# Fitting a helical minibinder to a DUF126 protein

A tryptophan, the only one in the target, sits in a loop at the binding site, which also includes helical surface and a stretch of strand. The target is a DUF126 domain-containing protein from Alphaproteobacteria, and the binder has 66 residues and three helices. Nothing here is measured: both the structures and the effects on binding are computed predictions.

Target sequence: MIRARILHGGAAQGEVLALDAPLSFWGAFDPRTGEIIDIHHPQKGVRIAGTILMMRETRGSGTAPGGMAEAIRLGTAPAAIILTKPDINLTIGALVAEVLYGKTCPVLSLDEESYAGLAVEQALAVHADGTITPLPRAVPG

Starting binder: SSEAKKFMRKVLKELRKKYKEFLEGDYGEDYLEDIKKLLKDAKKEFKKKYGVEFQDVLYEVLLDDD

A model of the two together, with the target as the first chain:
Amino acid sequence: MIRARILHGGAAQGEVLALDAPLSFWGAFDPRTGEIIDIHHPQKGVRIAGTILMMRETRGSGTAPGGMAEAIRLGTAPAAIILTKPDINLTIGALVAEVLYGKTCPVLSLDEESYAGLAVEQALAVHADGTITPLPRAVPG
Amino acid sequence: SSEAKKFMRKVLKELRKKYKEFLEGDYGEDYLEDIKKLLKDAKKEFKKKYGVEFQDVLYEVLLDDD
Repeated sequence: MIRARILHGGAAQGEVLALDAPLSFWGAFDPRTGEIIDIHHPQKGVRIAGTILMMRETRGSGTAPGGMAEAIRLGTAPAAIILTKPDINLTIGALVAEVLYGKTCPVLSLDEESYAGLAVEQALAVHADGTITPLPRAVPG
Repeated sequence: SSEAKKFMRKVLKELRKKYKEFLEGDYGEDYLEDIKKLLKDAKKEFKKKYGVEFQDVLYEVLLDDD
């Protein structure tokens, strides 16, 4: 059982989206659509809404709390975010959205071994106690 | 407005300070609840003191930093 460090708590589940490069939640992401818009990002055009977003680090920004909180307000943010390098500004964005709008986007960090093991999963559940479990998506027939 | 922005910058600075302490120290989830309470209390005080919405000034402050 893998237990993450909770930076901002909550429960969530969804399909894994593992990013190939860091994403800034200000300037590189459009909170209105949930789309990666940075022309230099290898996953430009991919929608992050409702995913379990995995990236080892973010490109930090003093404005990331605003972009993160706005995406959560609009319903275009990930269902949860899993990092290996904690980011204070991204985490503050999730906190602000919960306090202002009552909407939750957990932010967690993992050691590299645990991260790599979960990043290859199709879907994950993030539990309120910080445990993270794979979700099987197989449907018979 | 100028004083409301100054208050907001102080709140953000204090939030960042407390998260940095959390990350560098041996703190549990109770400390995260203290951080959340800090923001909730600031939001309540802000509305009483300035009569404008917390989120409106927060976004103005965040945009000014760019």

Initially, the binder's first helix lies against target I88 and I92, its second against L95 and V99, and its third against V96, L100 and P65. Each step edits the reference, meaning the best binder so far.

## Step 1

I'm curious: do K20Q and F22Y leave the target bound more firmly than the reference does?

No, the prediction is about as firm. In the first helix, Q20 rests against target I88, which lysine only grazes. Y22 keeps its backbone hydrogen bond to target R5 and adds a bond to the backbone of I6. These additions bring no net gain, so the starting binder remains the reference.

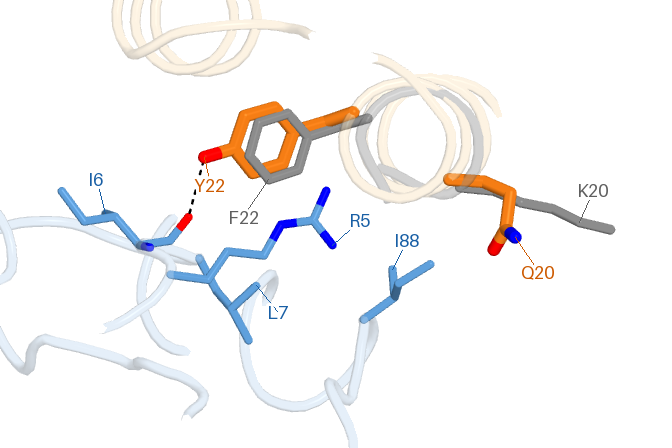
F22Y and K20Q beside target R5, I6, L7 and I88, with old side chains gray, new ones orange and target residues blue. Only one of the repeated predictions is pictured each time, with dashes for its possible hydrogen bonds; a bond that most other predictions lack is treated as absent in the text.

## Step 2

Tighter or looser binding after L23Q and L62F?

Much looser, as modelled. Q23 reaches target R5 and L7 but gives up leucine's contact with I88. F62, in the third helix, touches target G66 as well as P65, while binder L15 loses target I92. Lost nonpolar packing may outweigh the new contacts, and both edits are dropped.

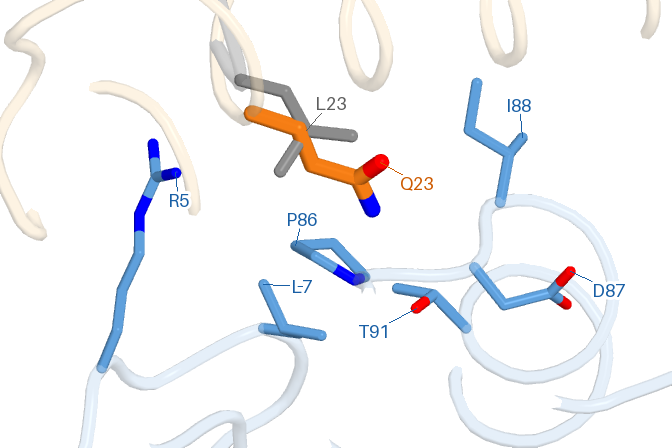
L23Q near target R5, L7, P86 and I88.

## Step 3

Is the variant with Y19D, K20F and E29F likely to gain or lose affinity?

It is predicted to lose a great deal, and cannot be placed reliably on the target. In the reference, Y19 covers target I88, T91, I92 and L95. A short, charged aspartate plausibly suits that greasy patch poorly, though the two new phenylalanines could also contribute.

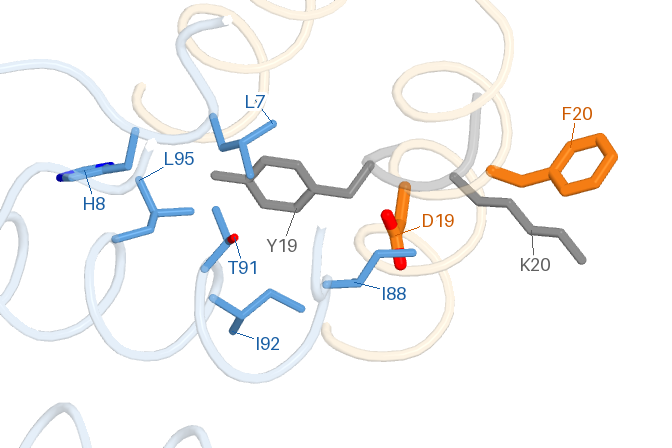
Y19D and K20F laid onto the earlier pose, near target I88, T91, I92 and L95.

## Step 4

Are L15Q and Q55E likely to strengthen binding?

No, they are predicted to weaken it sharply. Binder L15 sits against target I92, whereas Q15 merely brushes I92 and L95. E55, in the third helix, makes fuller contact with target L100. Both edits put polar or charged groups beside hydrocarbon, which may explain the loss.

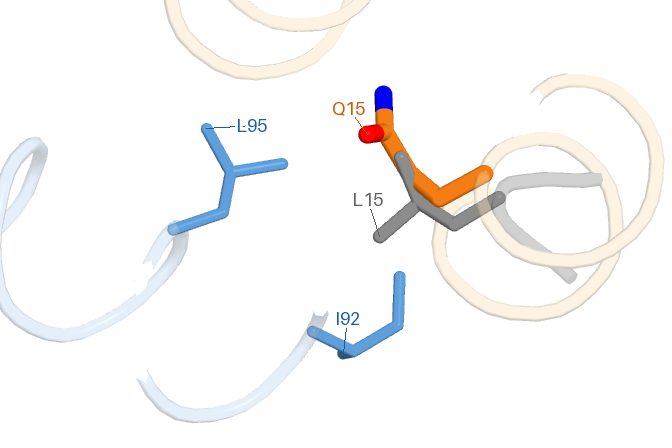
L15Q beside target I92 and L95.

## Step 5

What is the predicted binding consequence of Y59H, L62Y and D66N?

Decline, and a steep one. H59 trades a hydrogen bond to target Y101 for contact with E70. Y62 leaves target P65 for P31, G66 and G67, and N66 bonds to the backbone of target G27. The whole binder shifts, losing hydrogen bonds to target N89 and R5, so the new contacts seem to come at the expense of the first helix.

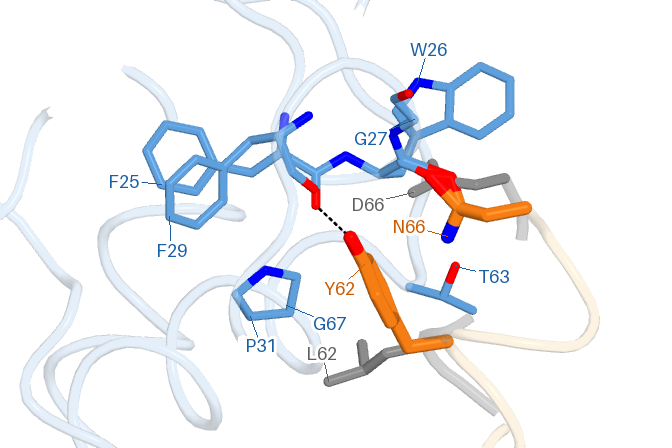
L62Y and D66N near target W26, G27, P31 and G67, with the old binder laid onto the new pose.

## Step 6

Do F22Y and F54M hold the target more firmly than the reference does?

Yes, more firmly in the prediction. Y22 again adds a hydrogen bond to the backbone of target I6, and M54 keeps phenylalanine's contact with target L100. Since F22Y gives no gain alongside K20Q, flexible methionine may be helping, but neither edit is tested alone. This variant becomes the reference.

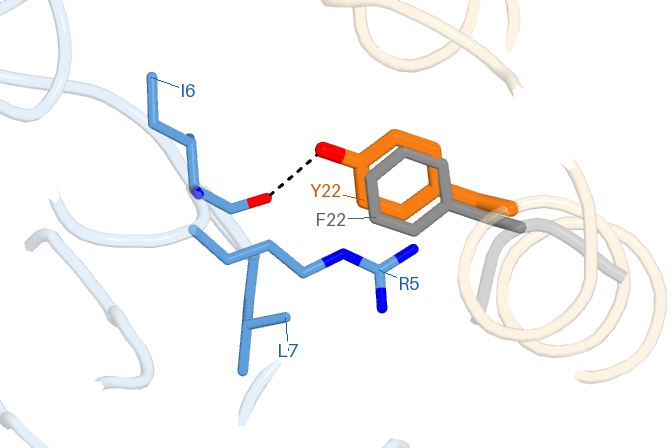
F22Y beside target R5, I6 and L7.

## Step 7

Is binding tighter or looser with Q55R, D65F and D66Q?

Tighter, as computed. R55 lies against target L100 and Y101, as glutamine does. In the binder's tail, where neither aspartate has a steady partner, F65 meets target P65 and Q66 grazes N89. An aromatic ring against proline is a plausible gain, even as binder R16 loses target I92. Credit cannot be divided, and all three edits carry forward.

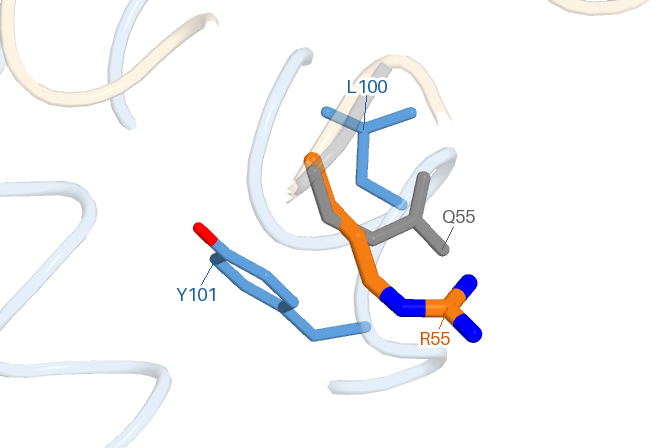
Q55R beside target L100 and Y101.

## Step 8

Should Y27L and E29L gain or lose affinity?

Neither; predicted affinity holds. Binder position 27, in a loop, has no steady target contact either way. L29 stays against target I6 but forfeits glutamate's salt bridge with R3, suggesting that the bridge is dispensable. The reference stands.

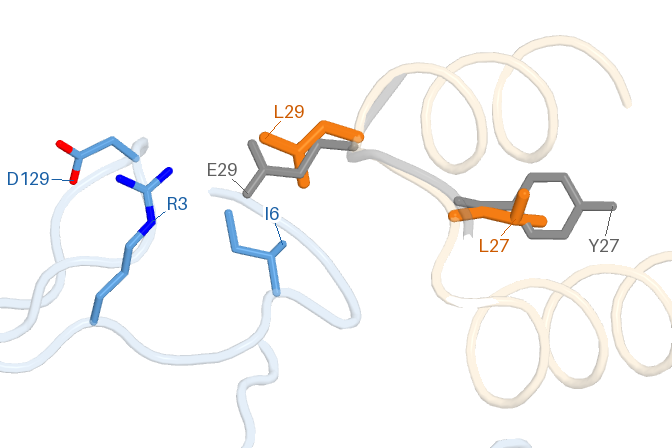
E29L and Y27L with target R3, I6 and D129.

## Step 9

Are L32M, K43Q and Y59H likely to improve binding?

No, a large loss is predicted. In the second helix, M32 slips off target I6 and Q43 only skims L100. H59 keeps tyrosine's contact with target E70, but binder E29, K40 and F65 lose contacts too. The loosening appears spread across the interface.

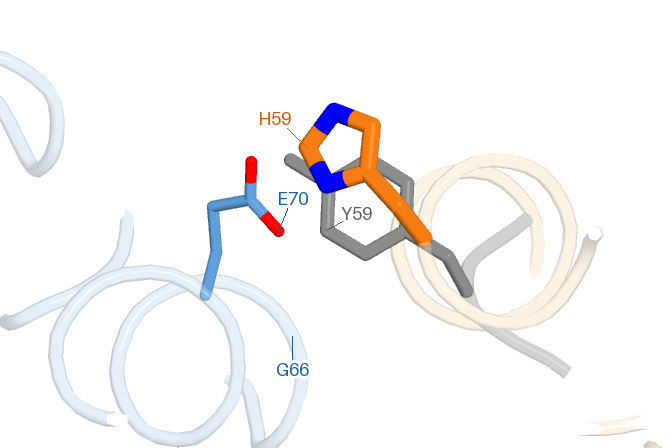
Y59H beside target G66 and E70.

## Step 10

What verdict describes the expected effect of Y19L and L39A on binding?

Decline. L19 still covers target I88, T91 and I92 but falls short of L95. In the second helix, A39 scarcely reaches target L95 and V99 and loses V96. Both replacements are nonpolar but smaller, suggesting that this surface needs filling as well as matching chemistry.

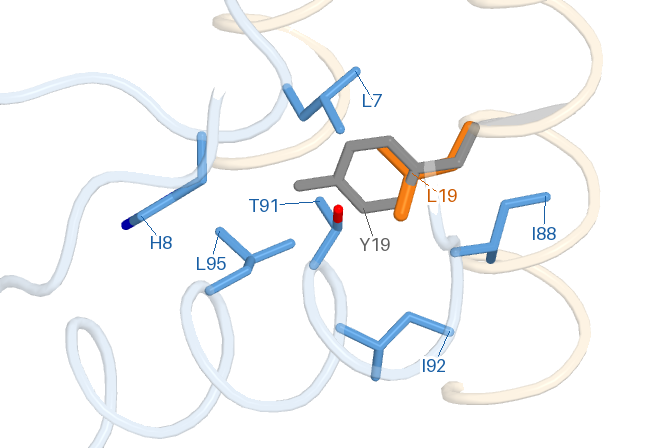
Y19L among target I88, T91, I92 and L95.

## Step 11

I wonder whether L39A and K40L grip the target more firmly than the reference does?

No, less firmly in the prediction. A39 retains target L95 but loses V96 and V99, while L40 simply takes over lysine's contact with V99. Binder K43 moves from target L100 to V99. Alanine's short reach is again a likely cause.

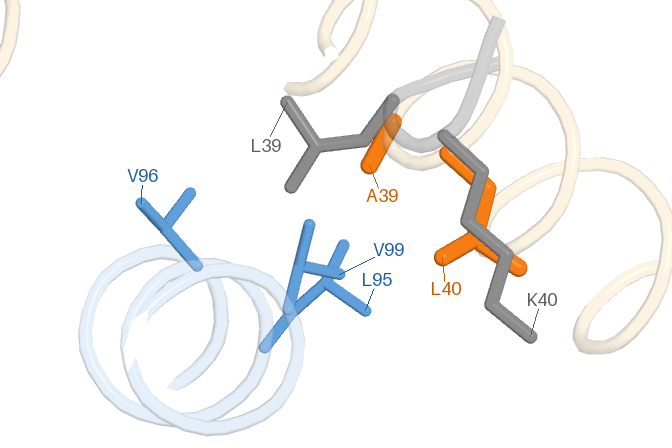
L39A and K40L beside target L95, V96 and V99.

## Step 12

Tighter or looser after R16K, D26G and E33K?

Neither, really, as modelled. K16 stays against target I88 without arginine's hydrogen bond to N89, so that bond seems to matter little. Binder positions 26 and 33 have no steady target contact before or after. The reference is unchanged.

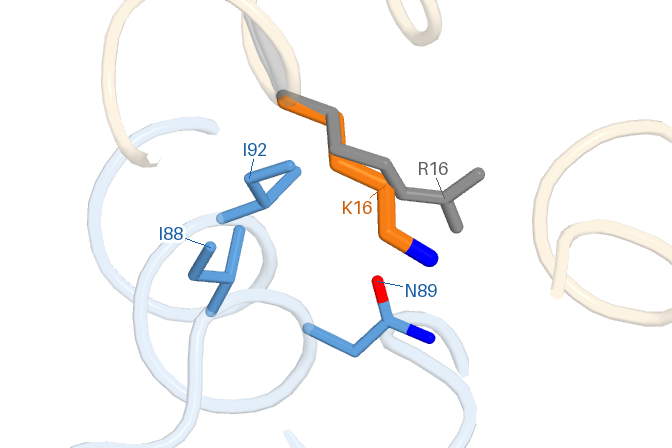
R16K near target I88, N89 and I92.

## Step 13

Would L15W, G25D and R55V gain or lose affinity?

They are expected to lose heavily. W15 spreads over target I88 and T91 as well as I92 and L95, while binder Y19 loses the latter pair. The large ring appears to crowd out its neighbor. D25 only grazes target R5, and V55 keeps target L100 and Y101.

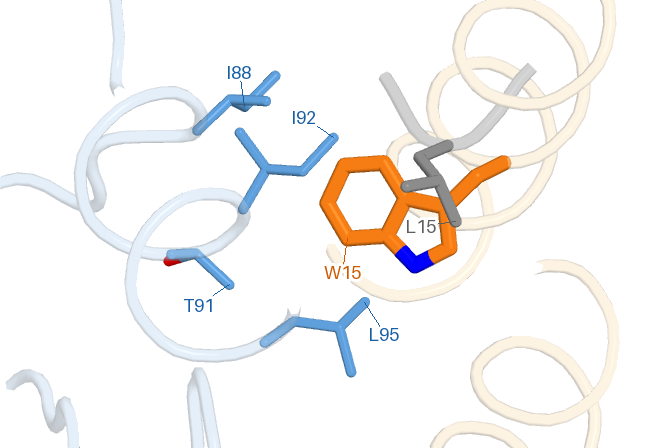
L15W against target I88, T91, I92 and L95.

## Step 14

Is the pairing of L15F and L39H likely to strengthen binding?

No, the prediction is far weaker, with no dependable placement of the binder. The original leucines together cover target I92, L95, V96 and V99. Rigid rings, one of them polar, may fit that surface badly, though there are no contacts to confirm it.

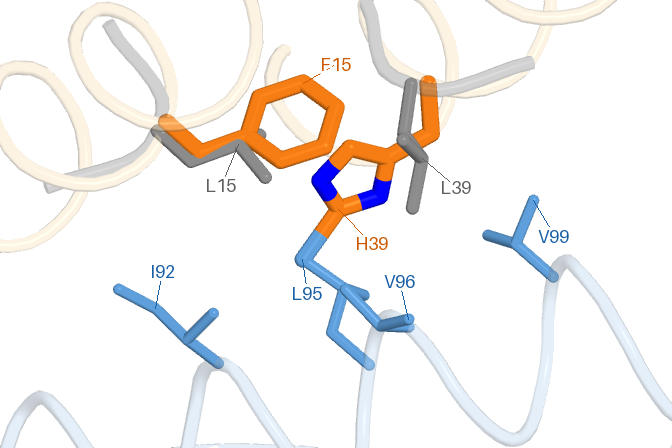
L39H and L15F with target I92, L95, V96 and V99.

## Step 15

What do E29D, K36M and L39Q do to predicted binding?

Decline, by a wide margin. The shorter D29 loses target R3 and I6. M36 stays against target L95 but cannot form lysine's salt bridge with E98, and polar Q39 keeps only V99. The second helix probably suffers from losing packing and charge pairing together.

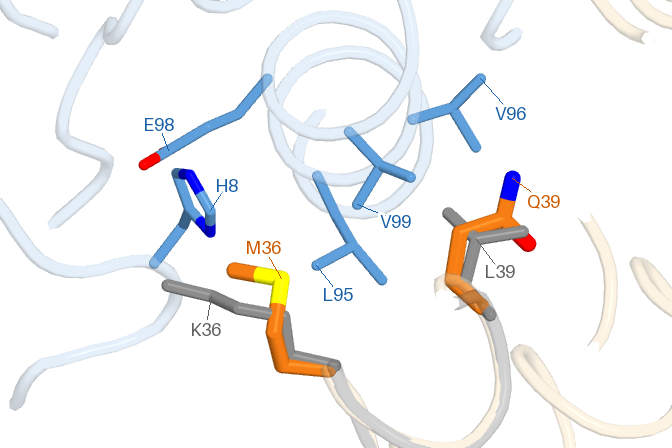
L39Q and K36M near target L95, V96, E98 and V99.

## Step 16

Do Y19H and K36L leave the target more firmly bound?

No, far less firmly by prediction, and the binder's position becomes uncertain. Histidine is smaller and more polar than the tyrosine spanning target I88 to L95, and leucine cannot pair with target E98. Either change could be responsible.

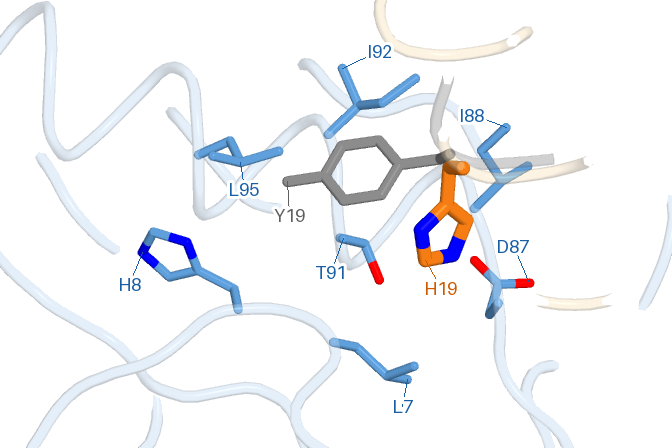
Y19H near target I88, T91, I92 and L95.

## Step 17

Tighter or looser binding with R16M, K43W and L63S?

Looser, as computed. M16 exchanges the hydrogen bond to target N89 for contact with I92. W43 keeps target L100, though binder R55 loses it, and S63 settles against target W26. These contacts do not clearly explain the loss.

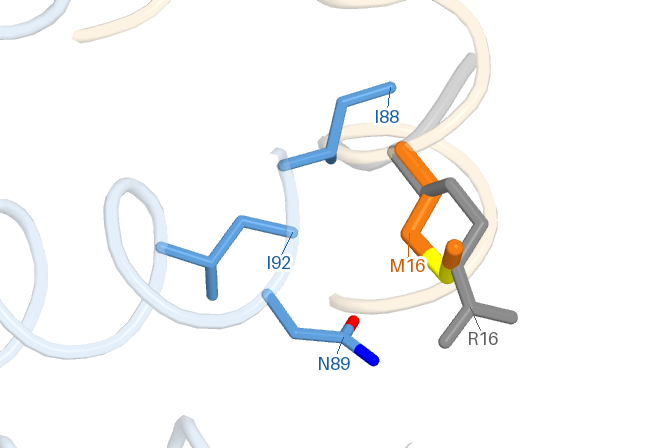
R16M beside target I88, N89 and I92.

## Step 18

Are R16K, E29I and R55K likely to gain or lose affinity?

Likely neither; the prediction holds steady. K16 keeps target I88, I29 keeps I6, and K55 keeps L100 and Y101. The polar links to target N89 and R3 disappear, again suggesting that packing matters more at these positions. The edits are not kept.

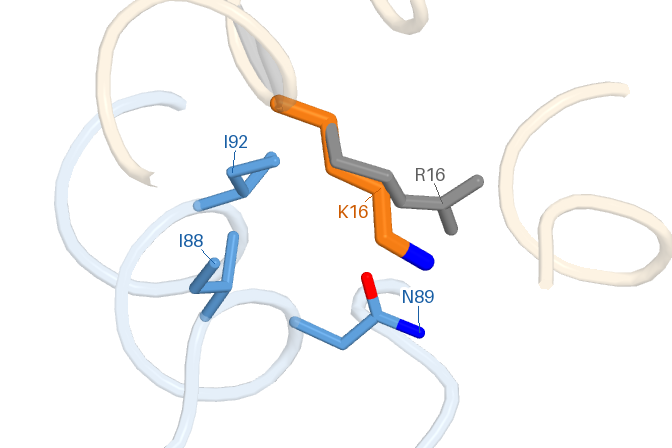
R16K with target I88, N89 and I92.

## What this target wants

The best design overall comes from step 7 and carries F22Y, F54M, Q55R, D65F and D66Q. It is predicted to bind better than the start, with a confidently modelled interface.

Final binder: SSEAKKFMRKVLKELRKKYKEYLEGDYGEDYLEDIKKLLKDAKKEFKKKYGVEMRDVLYEVLLDFQ

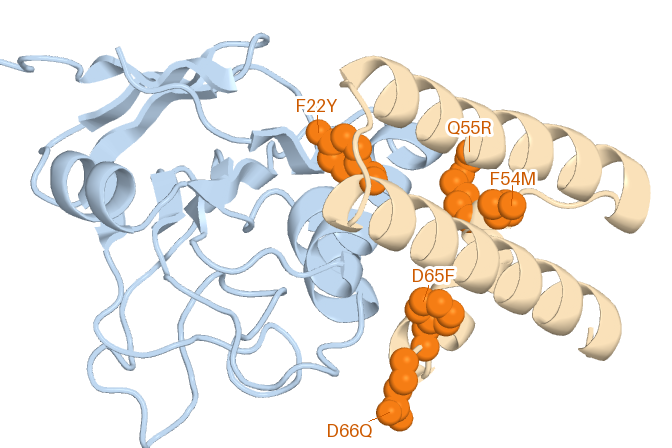
The whole final complex, with the target pale blue, the binder pale orange and side chains that differ from the start as orange spheres.

The predictions favor well-sized nonpolar cover for target I88, I92, L95, V96 and V99, supplied by leucines at binder positions 15 and 39 and tyrosine at 19. Every variant altering one of these fares worse, although always with accompanying edits. They also favor retaining binder L23 and L32 near target P86 and I6, L62 at target P65, and K36 opposite target E98.

The computed gains come with binder Y22 bonding to the target strand, M54 and R55 against target L100, and F65 against target P65. Binder positions 16 and 29 look more forgiving: lysine serves at 16, and leucine or isoleucine at 29.

What the predictions disfavor is shrinking the central side chains, making them more polar, or forcing in bulky rings that may displace their neighbors.